# Substitutions in a minibinder against a DUF7736 protein

The target is a DUF7736 domain-containing protein, or possibly one domain of it: MNWKMTMEQLTQEQAIAFHDSGAWKQMGIRERAVFQMAQDRLCMPFSEFHKACEEVLGRPVYTHEFGMNRDGLQAELEGKAKAPTLEEILAMLPAEKTVVLMHNGE

The starting binder has 81 residues: SPSDLYYLILIVLLMVEMNASEDEILKMAERIGEKYDIDQDIVDEVKSLVREYFEEGESLDKLKDKLFELRYENYGVFRFI

The site is largely helical. Binder helix 1 lies along target Tyr62, Thr63 and His64, helix 2 approaches target Glu96, and helix 4 rests on target Phe46, Ser47 and His50. The binder's C-terminal tail runs beside the target loop from Asp40 to Leu42.

All structures are computed, and each substitution's effect is inferred from the modelled interface, never measured. Every variant is made from the parent, the best binder so far, and replaces it only by outperforming it.

## The end of helix 1

The first variant has glycine in place of Leu14 and leucine in place of Met18. It is predicted to bind better and becomes the parent. Leu14 packs against target Tyr62, His64 and Leu93, whereas glycine only grazes the surface. Leu18 keeps methionine's contact with target Tyr62 and adds Leu90. The binder shifts, forming a backbone hydrogen bond from its Leu10 to target His64 and bringing its Ile11 onto target Pro94, while its Lys35 loses a salt bridge to target Glu96. Removing a side chain may let the helix settle differently, but neither substitution can be credited alone.

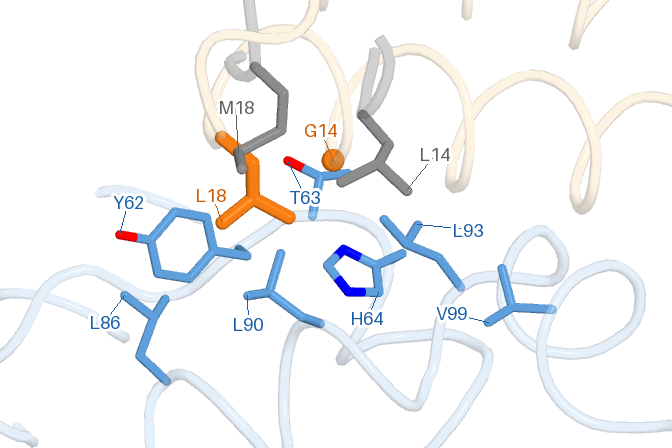
Glycine in place of Leu14 and leucine in place of Met18, with old side chains gray, new ones orange and target residues, including Tyr62, His64 and Leu90, blue. Only one of the repeated predictions is pictured each time, with dashes for its possible hydrogen bonds; a bond that most other predictions lack is treated as absent in the text.

With phenylalanine in place of Leu18, predicted binding is weaker. The ring retains target Tyr62 and Leu90 and also reaches His64, Leu86 and Ile89, but binder Leu10 loses its backbone hydrogen bond. The extra bulk may disturb the seating of the helix.

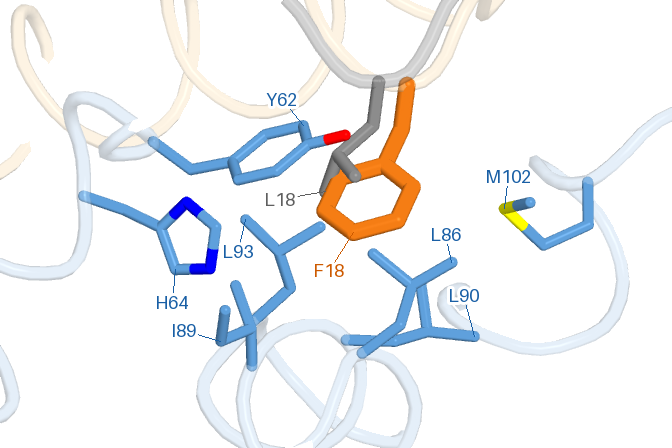
Phenylalanine in place of Leu18, beside target Tyr62, Leu86, Ile89 and Leu90.

Glutamate in place of Leu18 is predicted to destabilize the complex greatly, and no reliable binding arrangement emerges. Leucine lies against target Tyr62 and Leu90, where a carboxylate would probably give up water without finding a compensating partner.

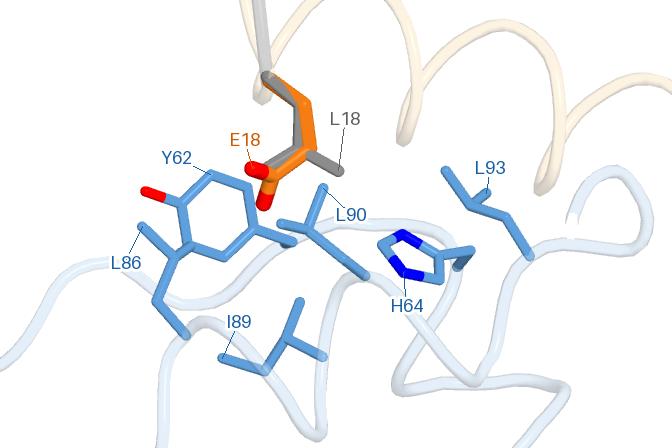
Glutamate in place of Leu18, overlaid on the parent's pose near target Tyr62 and Leu90.

Lysine in place of Asn19, in the loop after helix 1, outperforms the parent in silico and is carried forward. Asparagine has no consistent target contact, while lysine packs on target Met102, and binder Leu18 now also meets target His64. Lysine's long hydrocarbon stem may supply reach while leaving its charge in water.

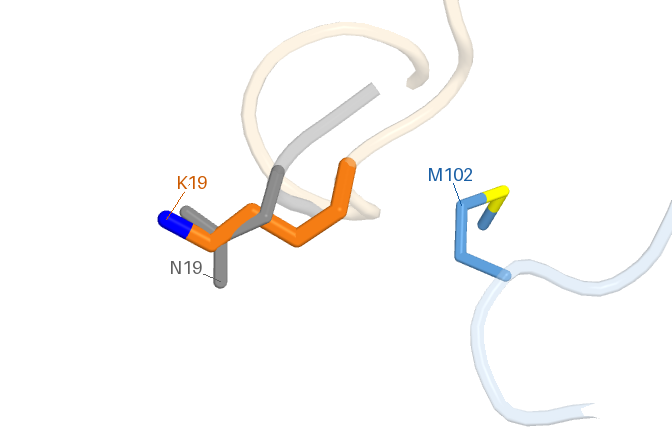
Lysine in place of Asn19, beside target Met102.

## The helical face and the tail

A variant with phenylalanine in place of Leu13 and leucine in place of Phe68 is expected to be a much weaker binder. In the parent, Leu13 rests on target Thr63, and Phe68, in helix 4, on target Phe46. The variant cannot be placed with confidence. Crowding at the first position or loss of aromatic packing at the second could be responsible.

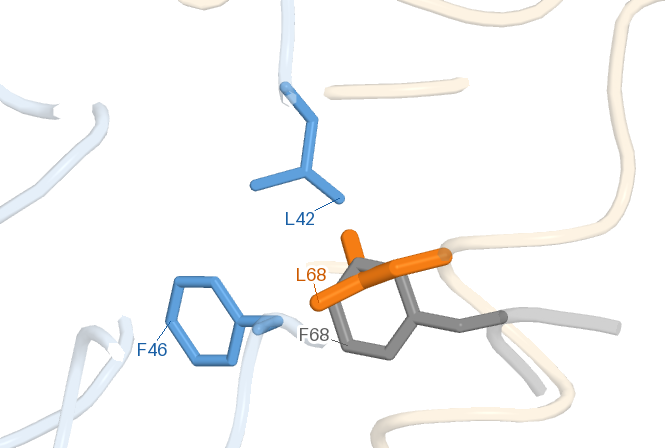
Leucine in place of Phe68, near target Leu42 and Phe46.

Aspartate in place of Ile11, together with glutamine in place of Arg31, is predicted to bind far worse. The parent's Ile11 packs on target Pro94, and its Arg31, in helix 2, forms a salt bridge with target Glu96. The variant has no dependable pose. It both charges a nonpolar contact and removes a complementary charge, and these effects cannot be separated.

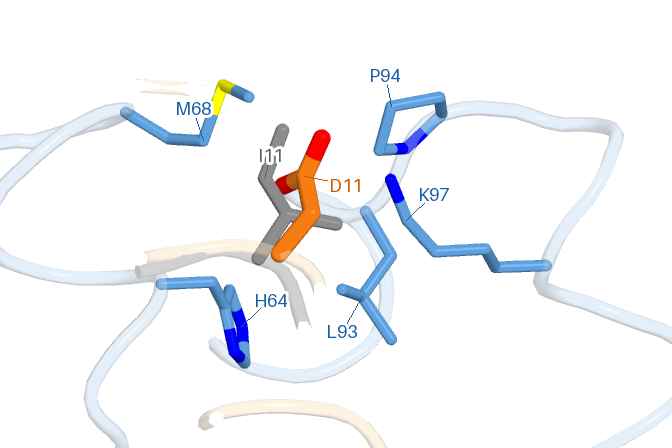
Aspartate in place of Ile11, near target His64, Leu93 and Pro94.

Tyrosine in place of Phe80 leaves predicted binding about the same, so the parent stays. Phe80 packs on target Leu42, Phe49 and Arg70 and makes a backbone hydrogen bond with target Asp40. Tyrosine merely brushes target Asp40 and Leu42. The contacts do not explain why this loss costs so little.

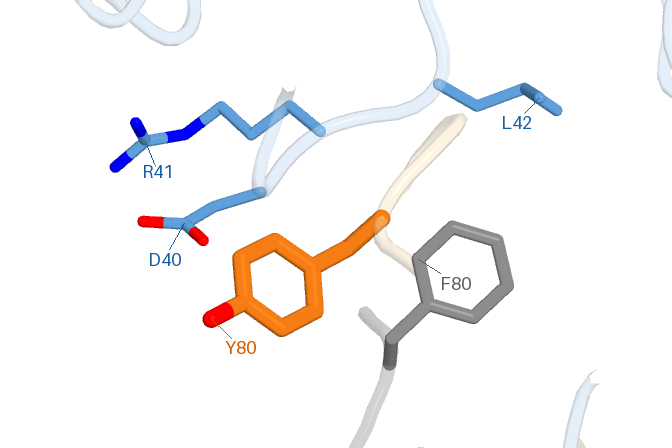
Tyrosine in place of Phe80, with the parent overlaid on the variant's pose near target Asp40, Arg41 and Leu42.

Arginine in place of Glu17 underperforms badly in silico. Glutamate packs on target Tyr62 and Thr63 and hydrogen-bonds to both the backbone and side chain of Thr63. Arginine instead forms a salt bridge with target Glu54, bonds to the Val61 backbone and packs on Pro60 and Tyr62. These contacts apparently cannot replace a carboxylate accepting hydrogen bonds from the threonine.

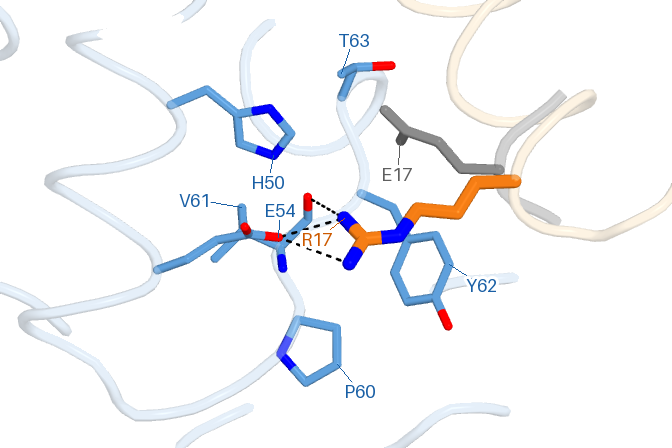
Arginine in place of Glu17, among target Glu54, Val61, Tyr62 and Thr63.

Phenylalanine in place of Leu18, now paired with glutamine in place of Arg79, is expected to give a weaker binder. Gln79 packs on target Arg41 and removes a close approach of like charges. Phe18 gains target Leu86 and Ile89 but gives up Leu93, and binder Leu10 again loses its backbone bond to target His64. The result resembles that of phenylalanine alone, although glutamine's own effect remains unknown.

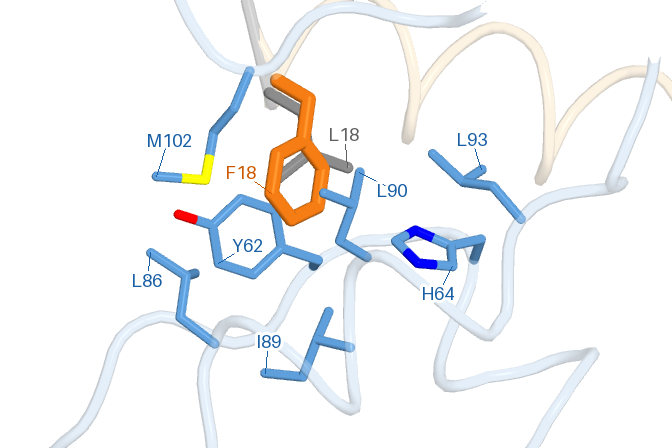
Phenylalanine in place of Leu18, among target Tyr62, His64, Leu86 and Ile89.

Predicted binding is far weaker with lysine in place of Leu13. Leucine covers target Thr63, and the variant finds no trustworthy pose. A compact nonpolar side chain probably suits this spot, next to the hydrogen bonds of binder Glu17, better than a long charged one.

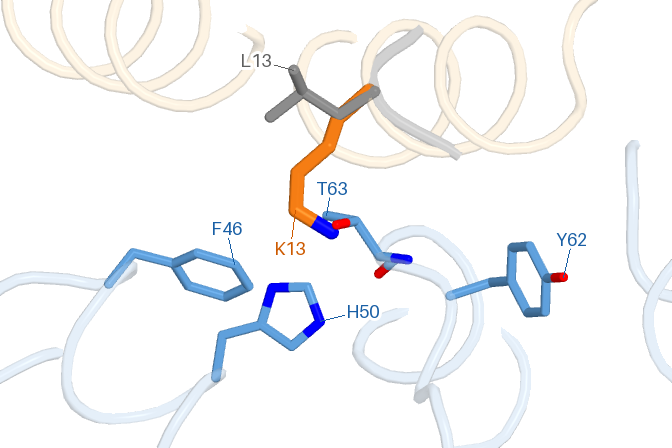
Lysine in place of Leu13, overlaid on the parent's pose near target Phe46 and Thr63.

Asparagine in place of Phe68 is predicted to destabilize the complex substantially. It still touches target Phe46, and binder Asp65 gains a hydrogen bond to target Ser47, though binder Leu18 leaves target His64. A small polar amide is probably a poor substitute for one aromatic ring packed against another.

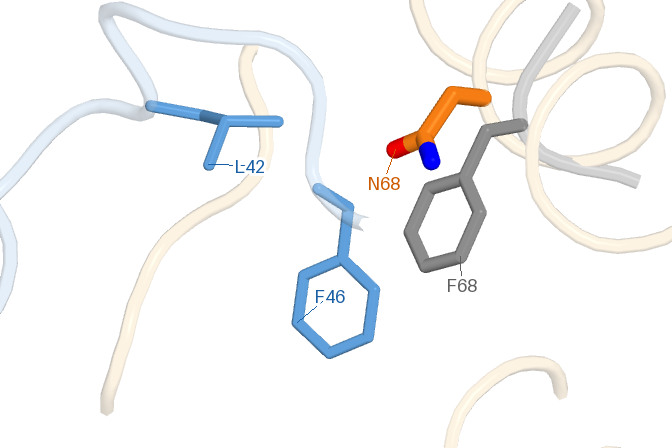
Asparagine in place of Phe68, beside target Leu42 and Phe46.

A variant carrying glutamine in place of Ile11 and threonine in place of Gly76 is predicted to bind much worse. Gln11 remains on target Pro94. In the tail, where glycine only skims target Gln12 and Ile16, threonine packs on target Gln12 and Arg41 and hydrogen-bonds to the latter. The binder shifts, however, and helix 1 loses packing on target Phe46 and Leu93 as well as its backbone bond to His64. Either substitution could cause the movement.

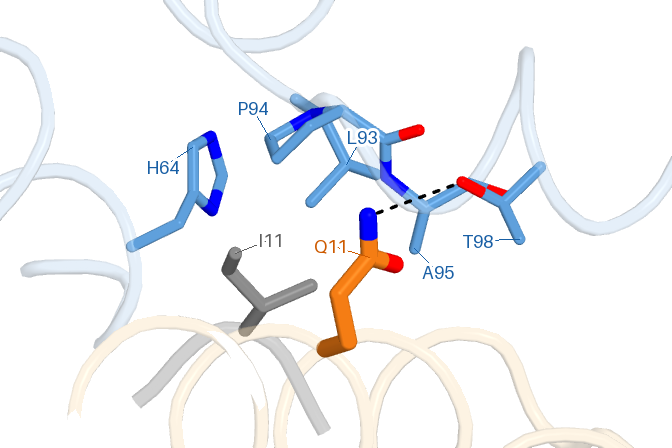
Glutamine in place of Ile11, near target Leu93 and Pro94.

## Around target Tyr62 and Leu90

Lysine in place of Glu17 is expected to make a far weaker binder, and its position on the target is unresolved. Like arginine, lysine reverses the charge and cannot accept the hydrogen bonds that glutamate receives from target Thr63, which suggests a shared cause.

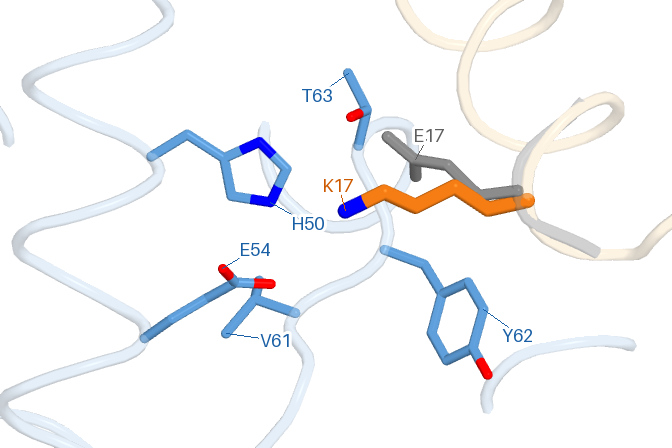
Lysine in place of Glu17, overlaid on the parent's pose near target Tyr62 and Thr63.

Tyrosine in place of Glu17, combined with glutamine in place of Arg31, also underperforms by a wide margin in silico. No convincing pose remains. The substitutions remove both the carboxylate that holds target Thr63 and the charge that pairs with target Glu96. The other results at position 17 make the first loss a plausible cause, without clearing the second.

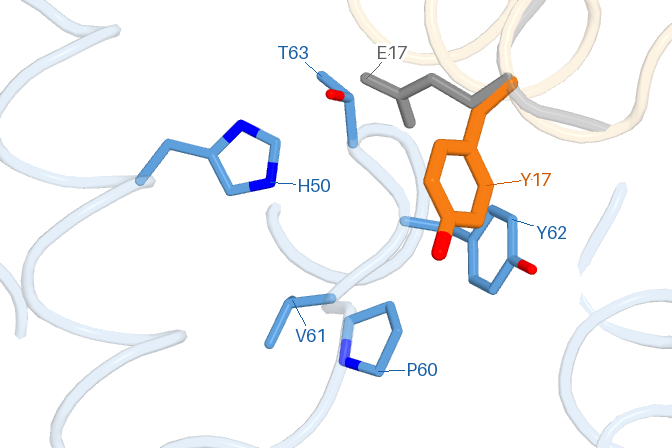
Tyrosine in place of Glu17, overlaid on the parent's pose near target Pro60, Tyr62 and Thr63.

With tyrosine in place of Ala20, predicted binding is essentially unchanged, and alanine is kept. Alanine scarcely reaches target Met102, while tyrosine packs on target Leu93. This loop position seems to have room for a ring but little to gain from it.

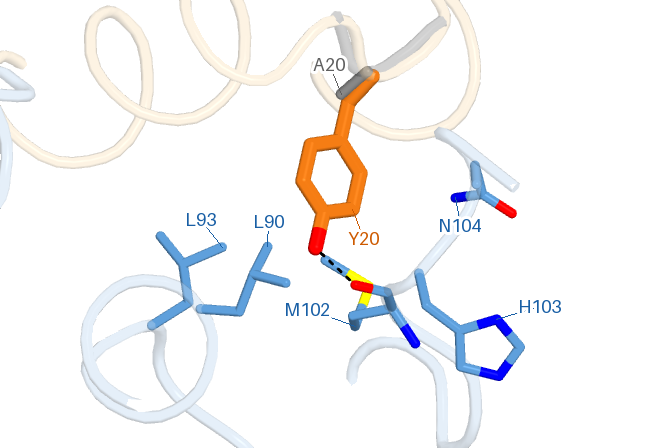
Tyrosine in place of Ala20, near target Leu93 and Met102.

Tryptophan in place of Leu18 is predicted to bind far worse, with no well-defined pose. Leucine fits among target Tyr62, His64, Leu90 and Leu93. Together with the phenylalanine variants, this suggests a size limit, with the larger ring tolerated less well.

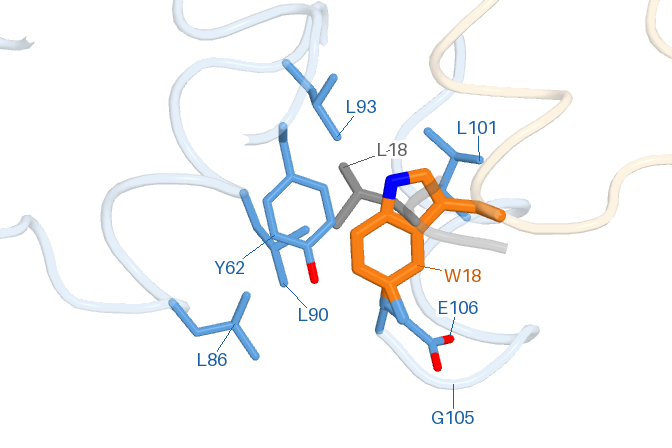
Tryptophan in place of Leu18, near target Tyr62, Leu90 and Leu93.

## Helices 1 and 2

Glutamine in place of Met28, in helix 2, is expected to give a much stronger binder, and this variant becomes the parent. Methionine packs on target Pro94 and Glu96, whereas glutamine only lightly touches these and Lys97. Elsewhere, binder Leu18 gains target Leu101 and binder Asp61 meets target Ser47. Binder Leu10 now packs on target His64, but loses its backbone bond there and its contacts with target Phe46 and Phe66, so that bond is evidently dispensable. A polar amide may suit this charged edge better than methionine, though the contacts do not account for the size of the gain.

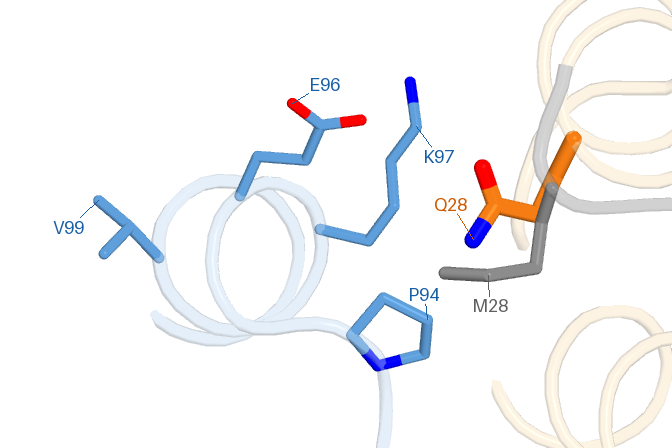
Glutamine in place of Met28, near target Pro94, Glu96 and Lys97.

Isoleucine in place of Val16 weakens predicted binding, so valine stays. Neither residue makes a lasting target contact. Binder Arg31 and Phe78 gain packing on target Glu96 and Gln12, respectively, while binder Leu18 loses target Leu101 and binder Phe68 loses target Leu42. The effect is presumably indirect, perhaps through altered packing within the binder.

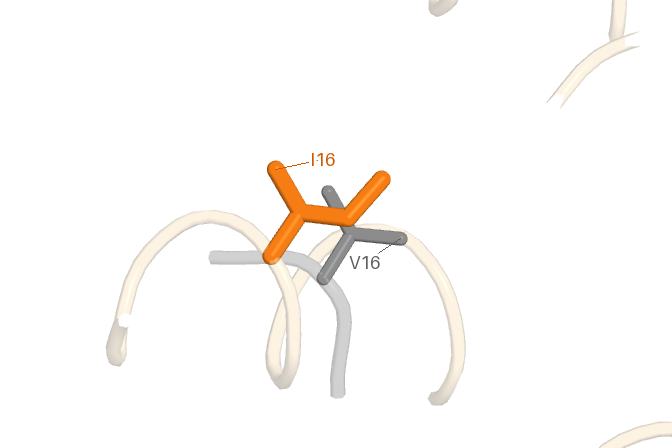
Isoleucine in place of Val16, with no target residue close enough to be drawn.

## The assembled interface

The best design carries Gly14, Leu18, Lys19 and Gln28. It has a confidently modelled interface and is predicted to bind far better than the starting binder.

Its sequence is: SPSDLYYLILIVLGMVELKASEDEILKQAERIGEKYDIDQDIVDEVKSLVREYFEEGESLDKLKDKLFELRYENYGVFRFI

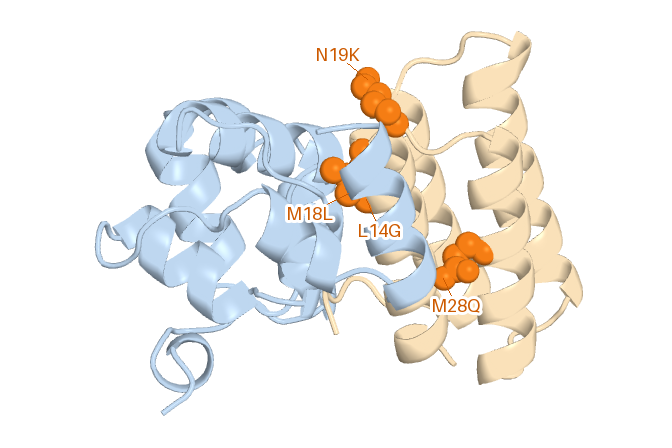
The whole final complex, with the target pale blue, the binder pale orange and side chains that differ from the start as orange spheres.

The predictions favor a binder that holds target Thr63 with glutamate at position 17 and covers it with leucine at 13. Position 18 suits a medium-sized aliphatic residue against target Tyr62, Leu90 and Leu101, and position 68 an aromatic ring against target Leu42 and Phe46. Binder Ile11 on target Pro94 and binder Arg31 paired with target Glu96 are reasonable to retain, although neither is varied alone. Binder Asp61, Lys64 and Asp65 supply polar contacts around target Ser47, His50 and Lys51, and the tail makes backbone hydrogen bonds to target Asp40 and Leu42.

At the margins, the predictions favor glutamine at 28, lysine at 19 and, at least alongside Leu18, glycine at 14, while tolerating tyrosine at 20 or 80. They disfavor positive charge at 13 or 17, aromatic bulk or negative charge at 18, a small polar residue at 68, and isoleucine at 16. Additional contacts are no guarantee of stronger predicted binding, since each side chain must also suit its neighbors in size and chemistry.